Target, a DUF951 domain-containing protein from Streptococcaceae: MESYDLGNFVEMKKPHACKIKSTGKHANRFEITRLGADIKLRCSNCEHEIMMSRWEFERKMKKIL

Starting antibody Fv: VH: EVQLVQSGAEVKKPGSSVKVSCKASGGPVFSLSISWVRQAPGQGLEWMGVIYPNIELINYAQKFQGRVTITADESTSTAYMELSSLRSEDTAVYYCARRGRDLRTRRRELYWGQGTLVTVSS VL: NFMLTQPHSVSESPGKTVTISCTRSSGSITDGKVQWYQQRPGSAPTTVIYDDNKRASGVPDRFSGSIDSSSNSASLTISGLKTEDEADYYCQSFDASSLDKVFGGGTKLTVL

Here is the predicted structure of the unmutated complex.
């Protein structure tokens, strides 16, 4: 597993529901905004936040950007 | 310690374009995003757009869609904002604001440039 | 876009506490993180609060940010008020429907 910290961008295995205006594609770039026992991810396009356990995050993340 | 230095003041005619630069220097703050904000004389702050260079994401304010172009050159740590079809209402101080990721402190707040006055007059 | 309404001006004596409000006109204040900026006359803005309640670098702990869902507002609170706190203060949030960042109209703080 690549190391990650607050402010890293990540790509998830499944894209988020929101769409980027210019391309029409689903956004899939998240900023790590909280890093503890749980992790918060903020979509860089729509700023919606998702919270999950570190275990769930490491299973669902595709790569650190 | 992080400094954002913007290009100098400009005087432009209506109908022309202006391109303002914003260079980051001093210290190891990595960019998350670069926003552009303007302030007309005696008025409040108005958001123009944002670029996230590392993830190739750009959003422009609806008001400026079609007139504004924001770019970034990570190799020189410089962002640019170009505003076309200038009108007298575009007279303002233009600010860049850079949100960086500091690996040591984990801070992610905005740092503001000094501002660039653009005057549009005939 | 929604609007963020701030009082035009507030004033208070040194050593006292002032609260500057930022009320969102539609949708929930919790739908976007709120930032607070300080702008002294003739200067560029500087960040005092980001992500609702986090203090920016160098900002003393007498500055705090908060969110009140019931009044649909954010607040900047400055305790132990000092004359150097005299400035314009702007809140800023995000409109997820338009993807615009939205600034409040600004509040002039006078320390008497």
């Amino acid at each position: 597993m690549e190391s990650y910290d607050l402010g890293n961008f990540v790509e998830m295995k499944k894209p988020h529901a929101c769409k980027i205006k210019s391309t029409g594609k689903h956004a899939n770039r998240f900023e790590i905004t909280r890093l503890g026992a749980d992790i918060k991810l903020r979509c860089s396009n729509c700023e919606h936040e998702i919270m999950m356990s570190r275990w769930e995050f490491e299973r669902k993340m595709k790569k650190i950007l | 310690e992080v400094q954002l230095v913007q290009s100098g003041a400009e005087v432009k005619k209506p109908g022309s374009s202006v391109k303002v630069s914003c260079k980051a220097s001093g210290g190891p703050v990595f960019s998350l995003s670069i926003s552009w904000v303007r302030q007309a004389p005696g008025q409040g702050l108005e958001w123009m757009g944002v670029i996230y260079p590392n993830i190739e994401l750009i959003n422009y304010a609806q008001k400026f869609q079609g007139r504004v172009t924001i770019t970034a050159d990570e190799s020189t740590s410089t962002a640019y904002m170009e505003l076309s079809s200038l009108r007298s209402e575009d007279t303002a101080v233009y600010y860049c604001a850079r949100r960086g990721r500091d690996l040591r402190t984990r801070r992610r707040e905005l740092y503001w440039g000094q501002g660039t006055l653009v005057t549009v007059s005939s | 876009n929604f609007m963020l309404t701030q009082p035009h001006s507030v004033s208070e004596s040194p050593g006292k506490t002032v609260t500057i409000s930022c009320t969102r006109s539609s949708g929930s204040i919790t739908d976007g993180k709120v930032q607070w900026y300080q702008q002294r006359p003739g200067s560029a803005p500087t960040t005092v609060i980001y992500d609702d309640n986090k203090r920016a670098s160098g900002v003393p702990d007498r500055f705090s940010g908060s969110i009140d869902s019931s009044s649909n507002s954010a607040s900047l609170t400055i305790s132990g008020l000092k004359t150097e706190d005299e400035a314009d203060y702007y809140c800023q949030s995000f409109d997820a429907s338009s993807l615009d960042k939205v600034f409040g109209g600004g509040t002039k703080l006078t320390v008497l």

The site spans target strands (G7 to F9, E31, K40, R42, E47 to E49) and loops (D5, L6, K19 to K21, R29, S44 to C46, L65). Binder residues carry H: or L: for the heavy or light chain, and target residues have no prefix. Numbering is sequential along each chain, with no antibody scheme applied. Every structure and binding effect here is computed rather than measured. Each mutant is built on, and compared with, the best design so far, the incumbent.

H:R101->L replaces a CDR-H3 arginine that rests against G7. The predicted affinity about equals that of the incumbent, so arginine stays. Leucine touches L6 instead, H:R108 gains T33, H:R106 stops packing against D5, and L:K33 no longer sits near R42. These shifts may roughly cancel.

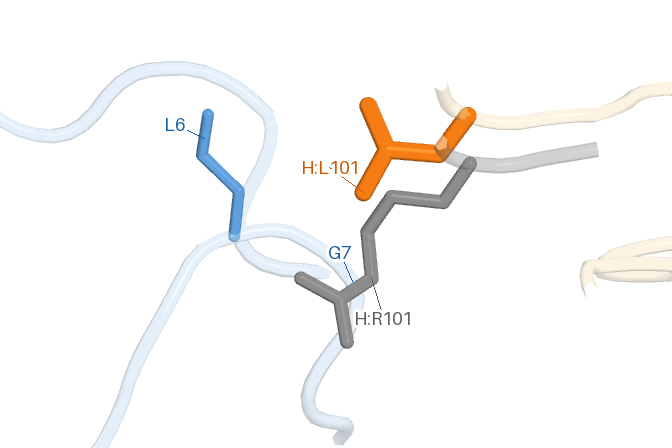
H:R101->L, with the old side chain in gray, the new one in orange, and target residues L6 and G7 in blue. Throughout, dashed lines are the polar contacts of just the one model drawn; only those that persist from model to model count as bonds in the text.

L:D51->Y puts tyrosine in place of a CDR-L2 aspartate that forms a salt bridge with R42. Grafting it onto the incumbent greatly loosens the modelled grip. The mutant cannot be placed reliably, so its contacts are unknown, but a bulky neutral ring is presumably a poor substitute for a carboxylate facing arginine.

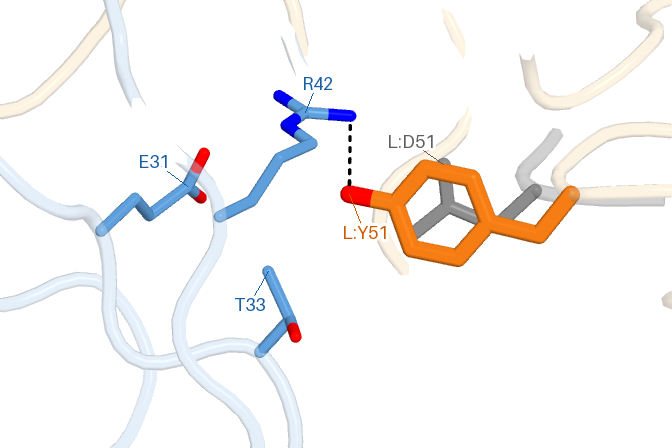
L:D51->Y with target residues E31, T33 and R42.

H:I55->V trims a carbon from a CDR-H2 isoleucine lying against F9 and R29. This is predicted to make a looser binder. No dependable structure emerges, though valine may simply fall short of surfaces that isoleucine reaches.

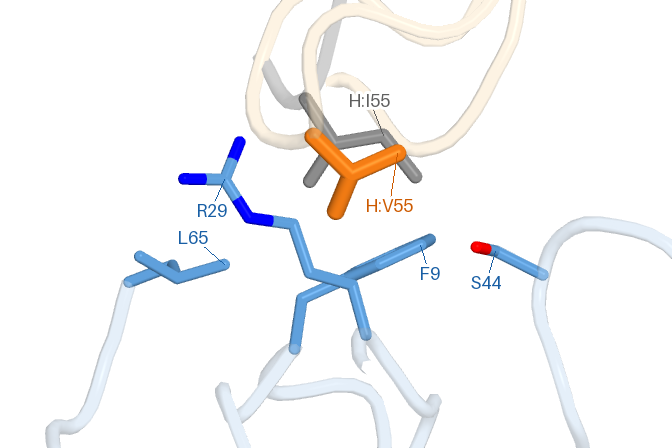
H:I55->V beside target residues F9, R29, S44 and L65.

H:L57->I changes the branching of a CDR-H2 leucine that contacts I20, S44 and N45. The computed affinity trails the incumbent's, and the new geometry is uncertain. Since the two side chains are isomers, shape is a likelier cause than size.

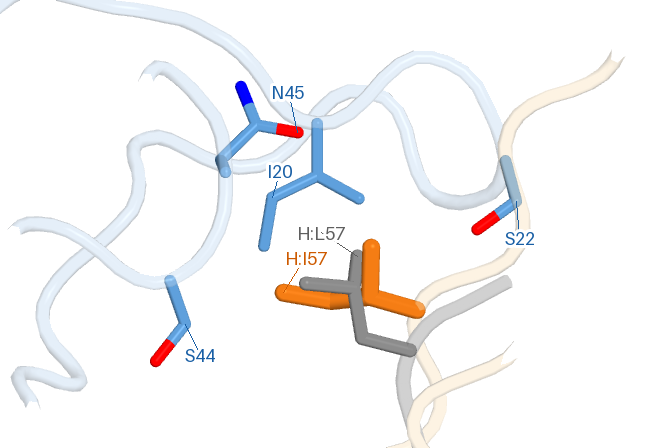
H:L57->I near target residues I20, S22, S44 and N45.

H:L57->V shortens that same leucine, opposite I20, S44 and N45. The predicted grip loosens sharply. The model settles on no clear arrangement, but the two substitutions suggest that branching next to the backbone fits poorly here, and that losing reach adds to the cost.

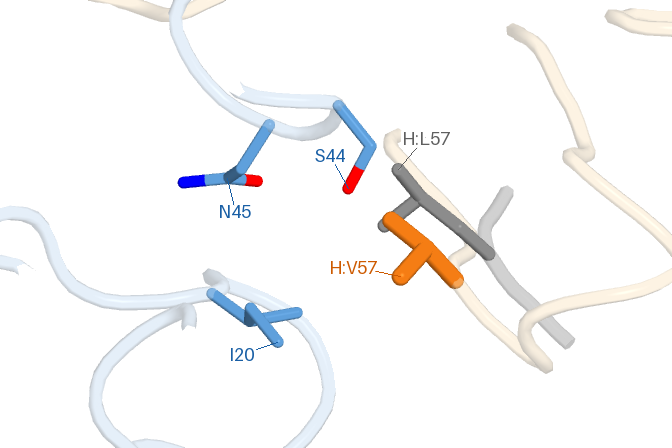
H:L57->V with target residues I20, S44 and N45.

L:L99->I alters a CDR-L3 leucine nestled against K21, N45 and C46. The mutant is expected to bind more loosely than the incumbent. Its contacts are unresolved; plausibly these target loops also suit a side chain that forks farther from the backbone.

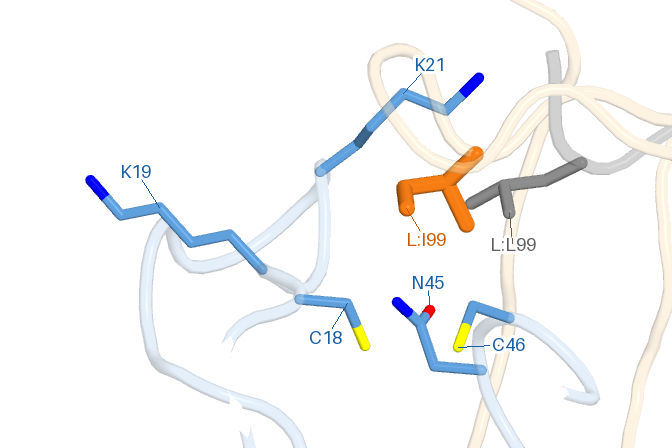
L:L99->I among target residues K19, K21, N45 and C46.

H:I55->H offers F9 and R29 an imidazole ring in place of isoleucine. The predicted affinity falls far below the incumbent's. Without a trustworthy structure, I can only infer that a flat, polar ring replaces aliphatic packing badly.

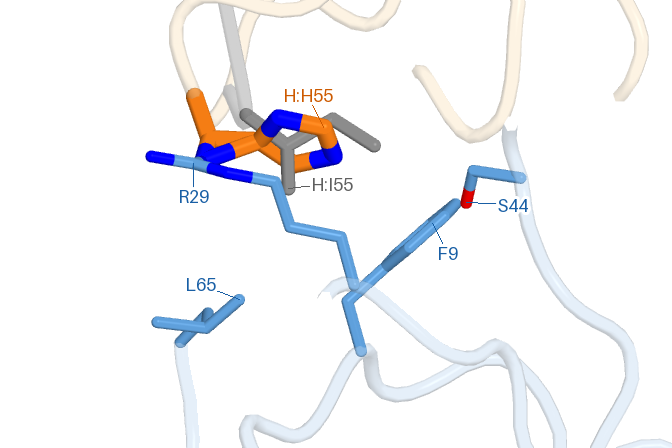
H:I55->H with target residues F9, R29, S44 and L65.

H:I55->W swaps the same isoleucine, next to F9 and R29, for a large aromatic. Adding it to the incumbent weakens the computed grip, and the binding mode is unclear. With valine, histidine and tryptophan all behind, this position seems to need both hydrophobicity and a particular size.

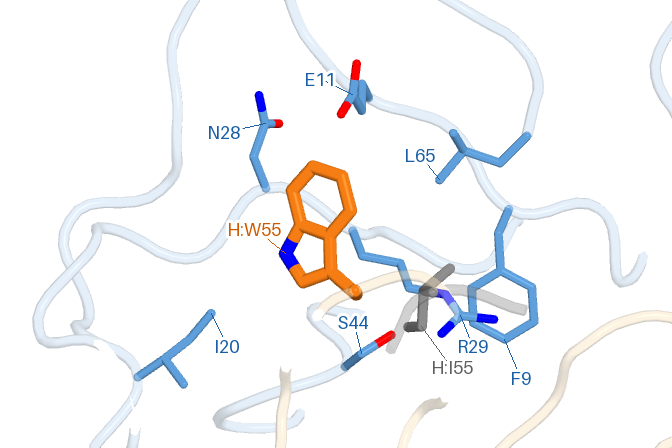
H:I55->W amid target residues including F9, I20, R29 and S44.

H:R99->N removes a CDR-H3 arginine that pairs with E31 but also lies near the like-charged R42. The prediction is a looser binder. Asparagine's placement is uncertain, but it is short and neutral, and losing the salt bridge probably outweighs any relief from repulsion.

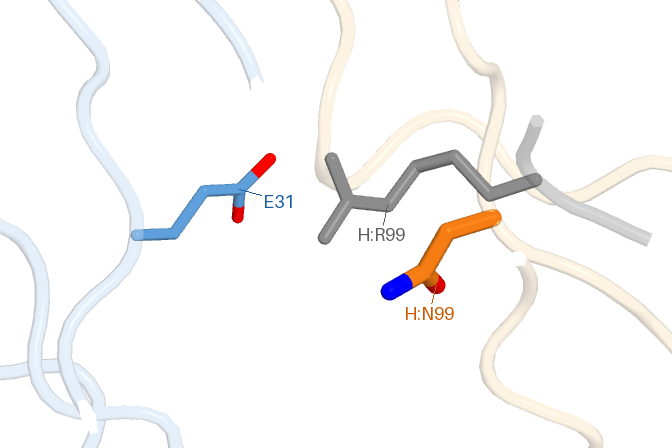
H:R99->N with target residue E31.

H:L32->F enlarges a CDR-H1 leucine that leans on F9. Its modelled affinity trails that of the incumbent. Two phenyl rings can pack well together, but no reliable structure shows that here, and the rigid ring may lack room.

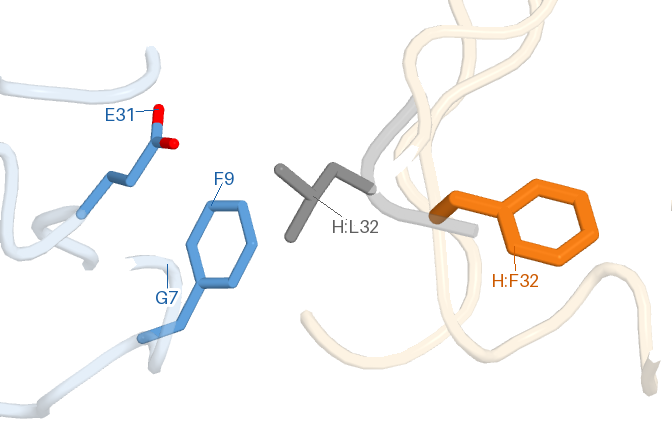
H:L32->F near target residues G7, F9 and E31.

L:K33->N neutralizes a CDR-L1 lysine that bridges to E49 while sitting close to K40 and R42. The predicted grip slackens, with no well-defined complex to inspect. As at H:R99, the salt bridge appears worth its positively charged neighbours. The starting design remains the incumbent.

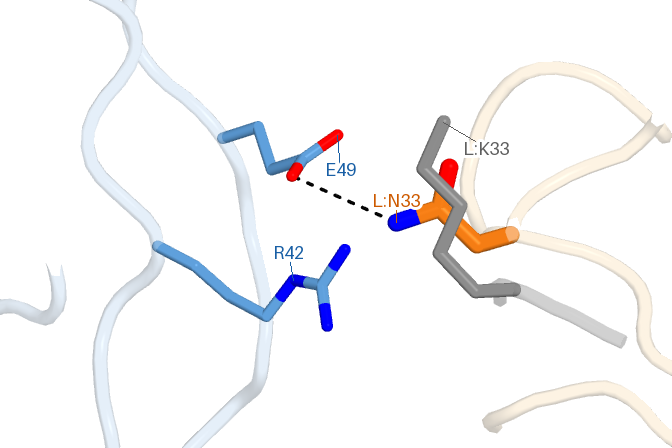
L:K33->N with target residues R42 and E49.

H:R108->I replaces a CDR-H3 arginine that touches G7 and forms a salt bridge with E31. This is predicted to make a far tighter binder, which becomes the incumbent. Isoleucine only grazes G7, and packing is lost between H:Y52 and F9, H:R101 and G7, and H:R106 and D5, so the contacts do not explain the gain. Perhaps removing a charge eases repulsion in this arginine-rich loop, while H:R99 remains available for E31.

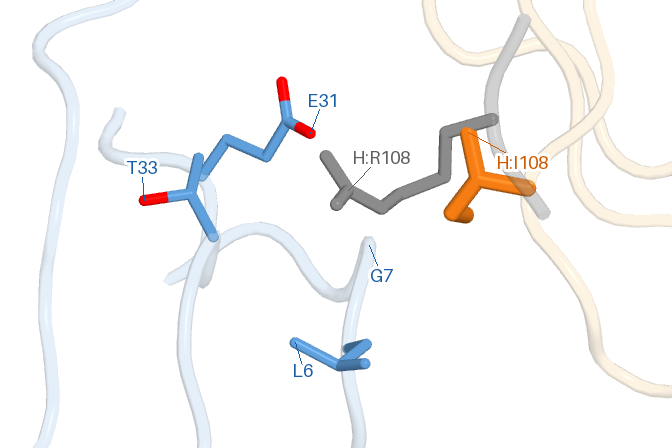
H:R108->I beside target residues L6, G7, E31 and T33.

L:G32->K adds a long, positive side chain at a CDR-L1 glycine with no consistent target contact. The predicted affinity exceeds the incumbent's, and the mutation is carried forward with H:I108. Lysine lies against E47 and H:L32 picks up E31, while L:K101 loses its salt bridge to E47. The benefit may come from covering more surface near an acidic residue, though the new lysine shows no salt bridge of its own.

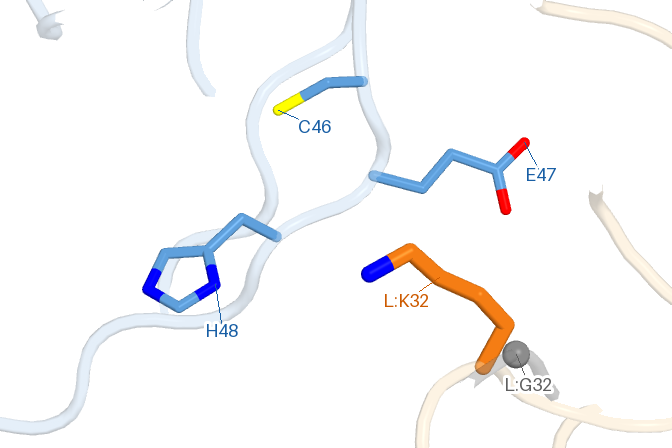
L:G32->K with target residues C46, E47 and H48.

L:K32->R exchanges that lysine, resting on E47, for arginine. The modelled grip improves, making this mutant the incumbent. Arginine keeps E47, reaches H48 and hydrogen-bonds to the backbone of C46, while H:L32 lets go of E31. Both side chains carry the same charge, so the broad, hydrogen-donating guanidinium group is the likely advantage.

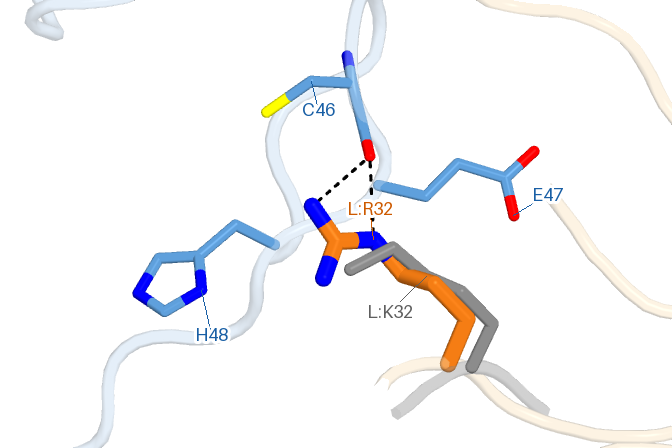
L:K32->R with target residues C46, E47 and H48.

L:D100->E lengthens a CDR-L3 aspartate that makes no lasting contact with the target. The mutant is expected to bind about as tightly as the incumbent, so aspartate stays. Glutamate does not engage the target either, which probably explains the tie, although H:L32 regains E31.

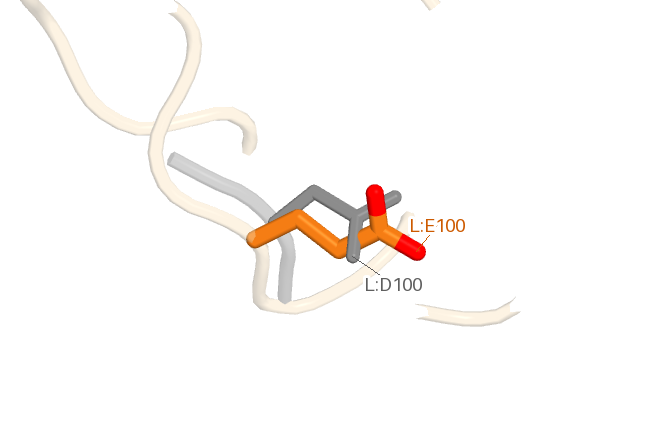
L:D100->E, with no target residue near enough to draw.

The best design overall carries H:R108->I and L:G32->R, and is predicted to bind far better than the start: VH: EVQLVQSGAEVKKPGSSVKVSCKASGGPVFSLSISWVRQAPGQGLEWMGVIYPNIELINYAQKFQGRVTITADESTSTAYMELSSLRSEDTAVYYCARRGRDLRTRRIELYWGQGTLVTVSS VL: NFMLTQPHSVSESPGKTVTISCTRSSGSITDRKVQWYQQRPGSAPTTVIYDDNKRASGVPDRFSGSIDSSSNSASLTISGLKTEDEADYYCQSFDASSLDKVFGGGTKLTVL

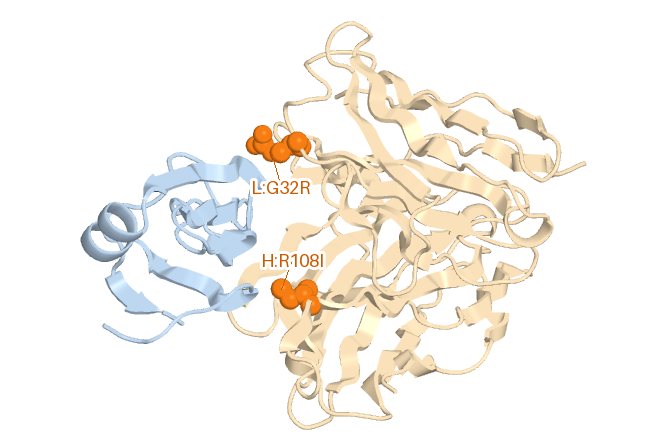
The whole final complex, with the target in pale blue, the binder in pale orange, and side chains that differ from the start as orange spheres.

For this target, the predictions favor closely fitted aliphatic side chains combined with specific charge pairs. In the confidently modelled final interface, H:L32 covers G7 and F9, H:I55 meets F9 and R29, H:L57 lies against I20, S44 and N45, and L:L99 touches N45 and C46. Every shorter, rebranched or aromatic replacement tried at these positions lowers predicted binding. H:Y52 (on F9 and S44 in the final model), H:N59 (N45), L:F94 (C46 and E47) and L:S98 (K21) also line the interface, but no mutant tests them.

Among the charges, the predictions favor H:R99 opposite E31, L:D51 opposite R42 and L:K33 opposite E49, and argue against neutralizing them even where a like charge is nearby. They also favor arginine at L:32, reaching C46 to H48, and isoleucine over arginine at H:108, where a modelled salt bridge proves dispensable. H:101 and L:100 tolerate the changes tried, with no clear predicted gain.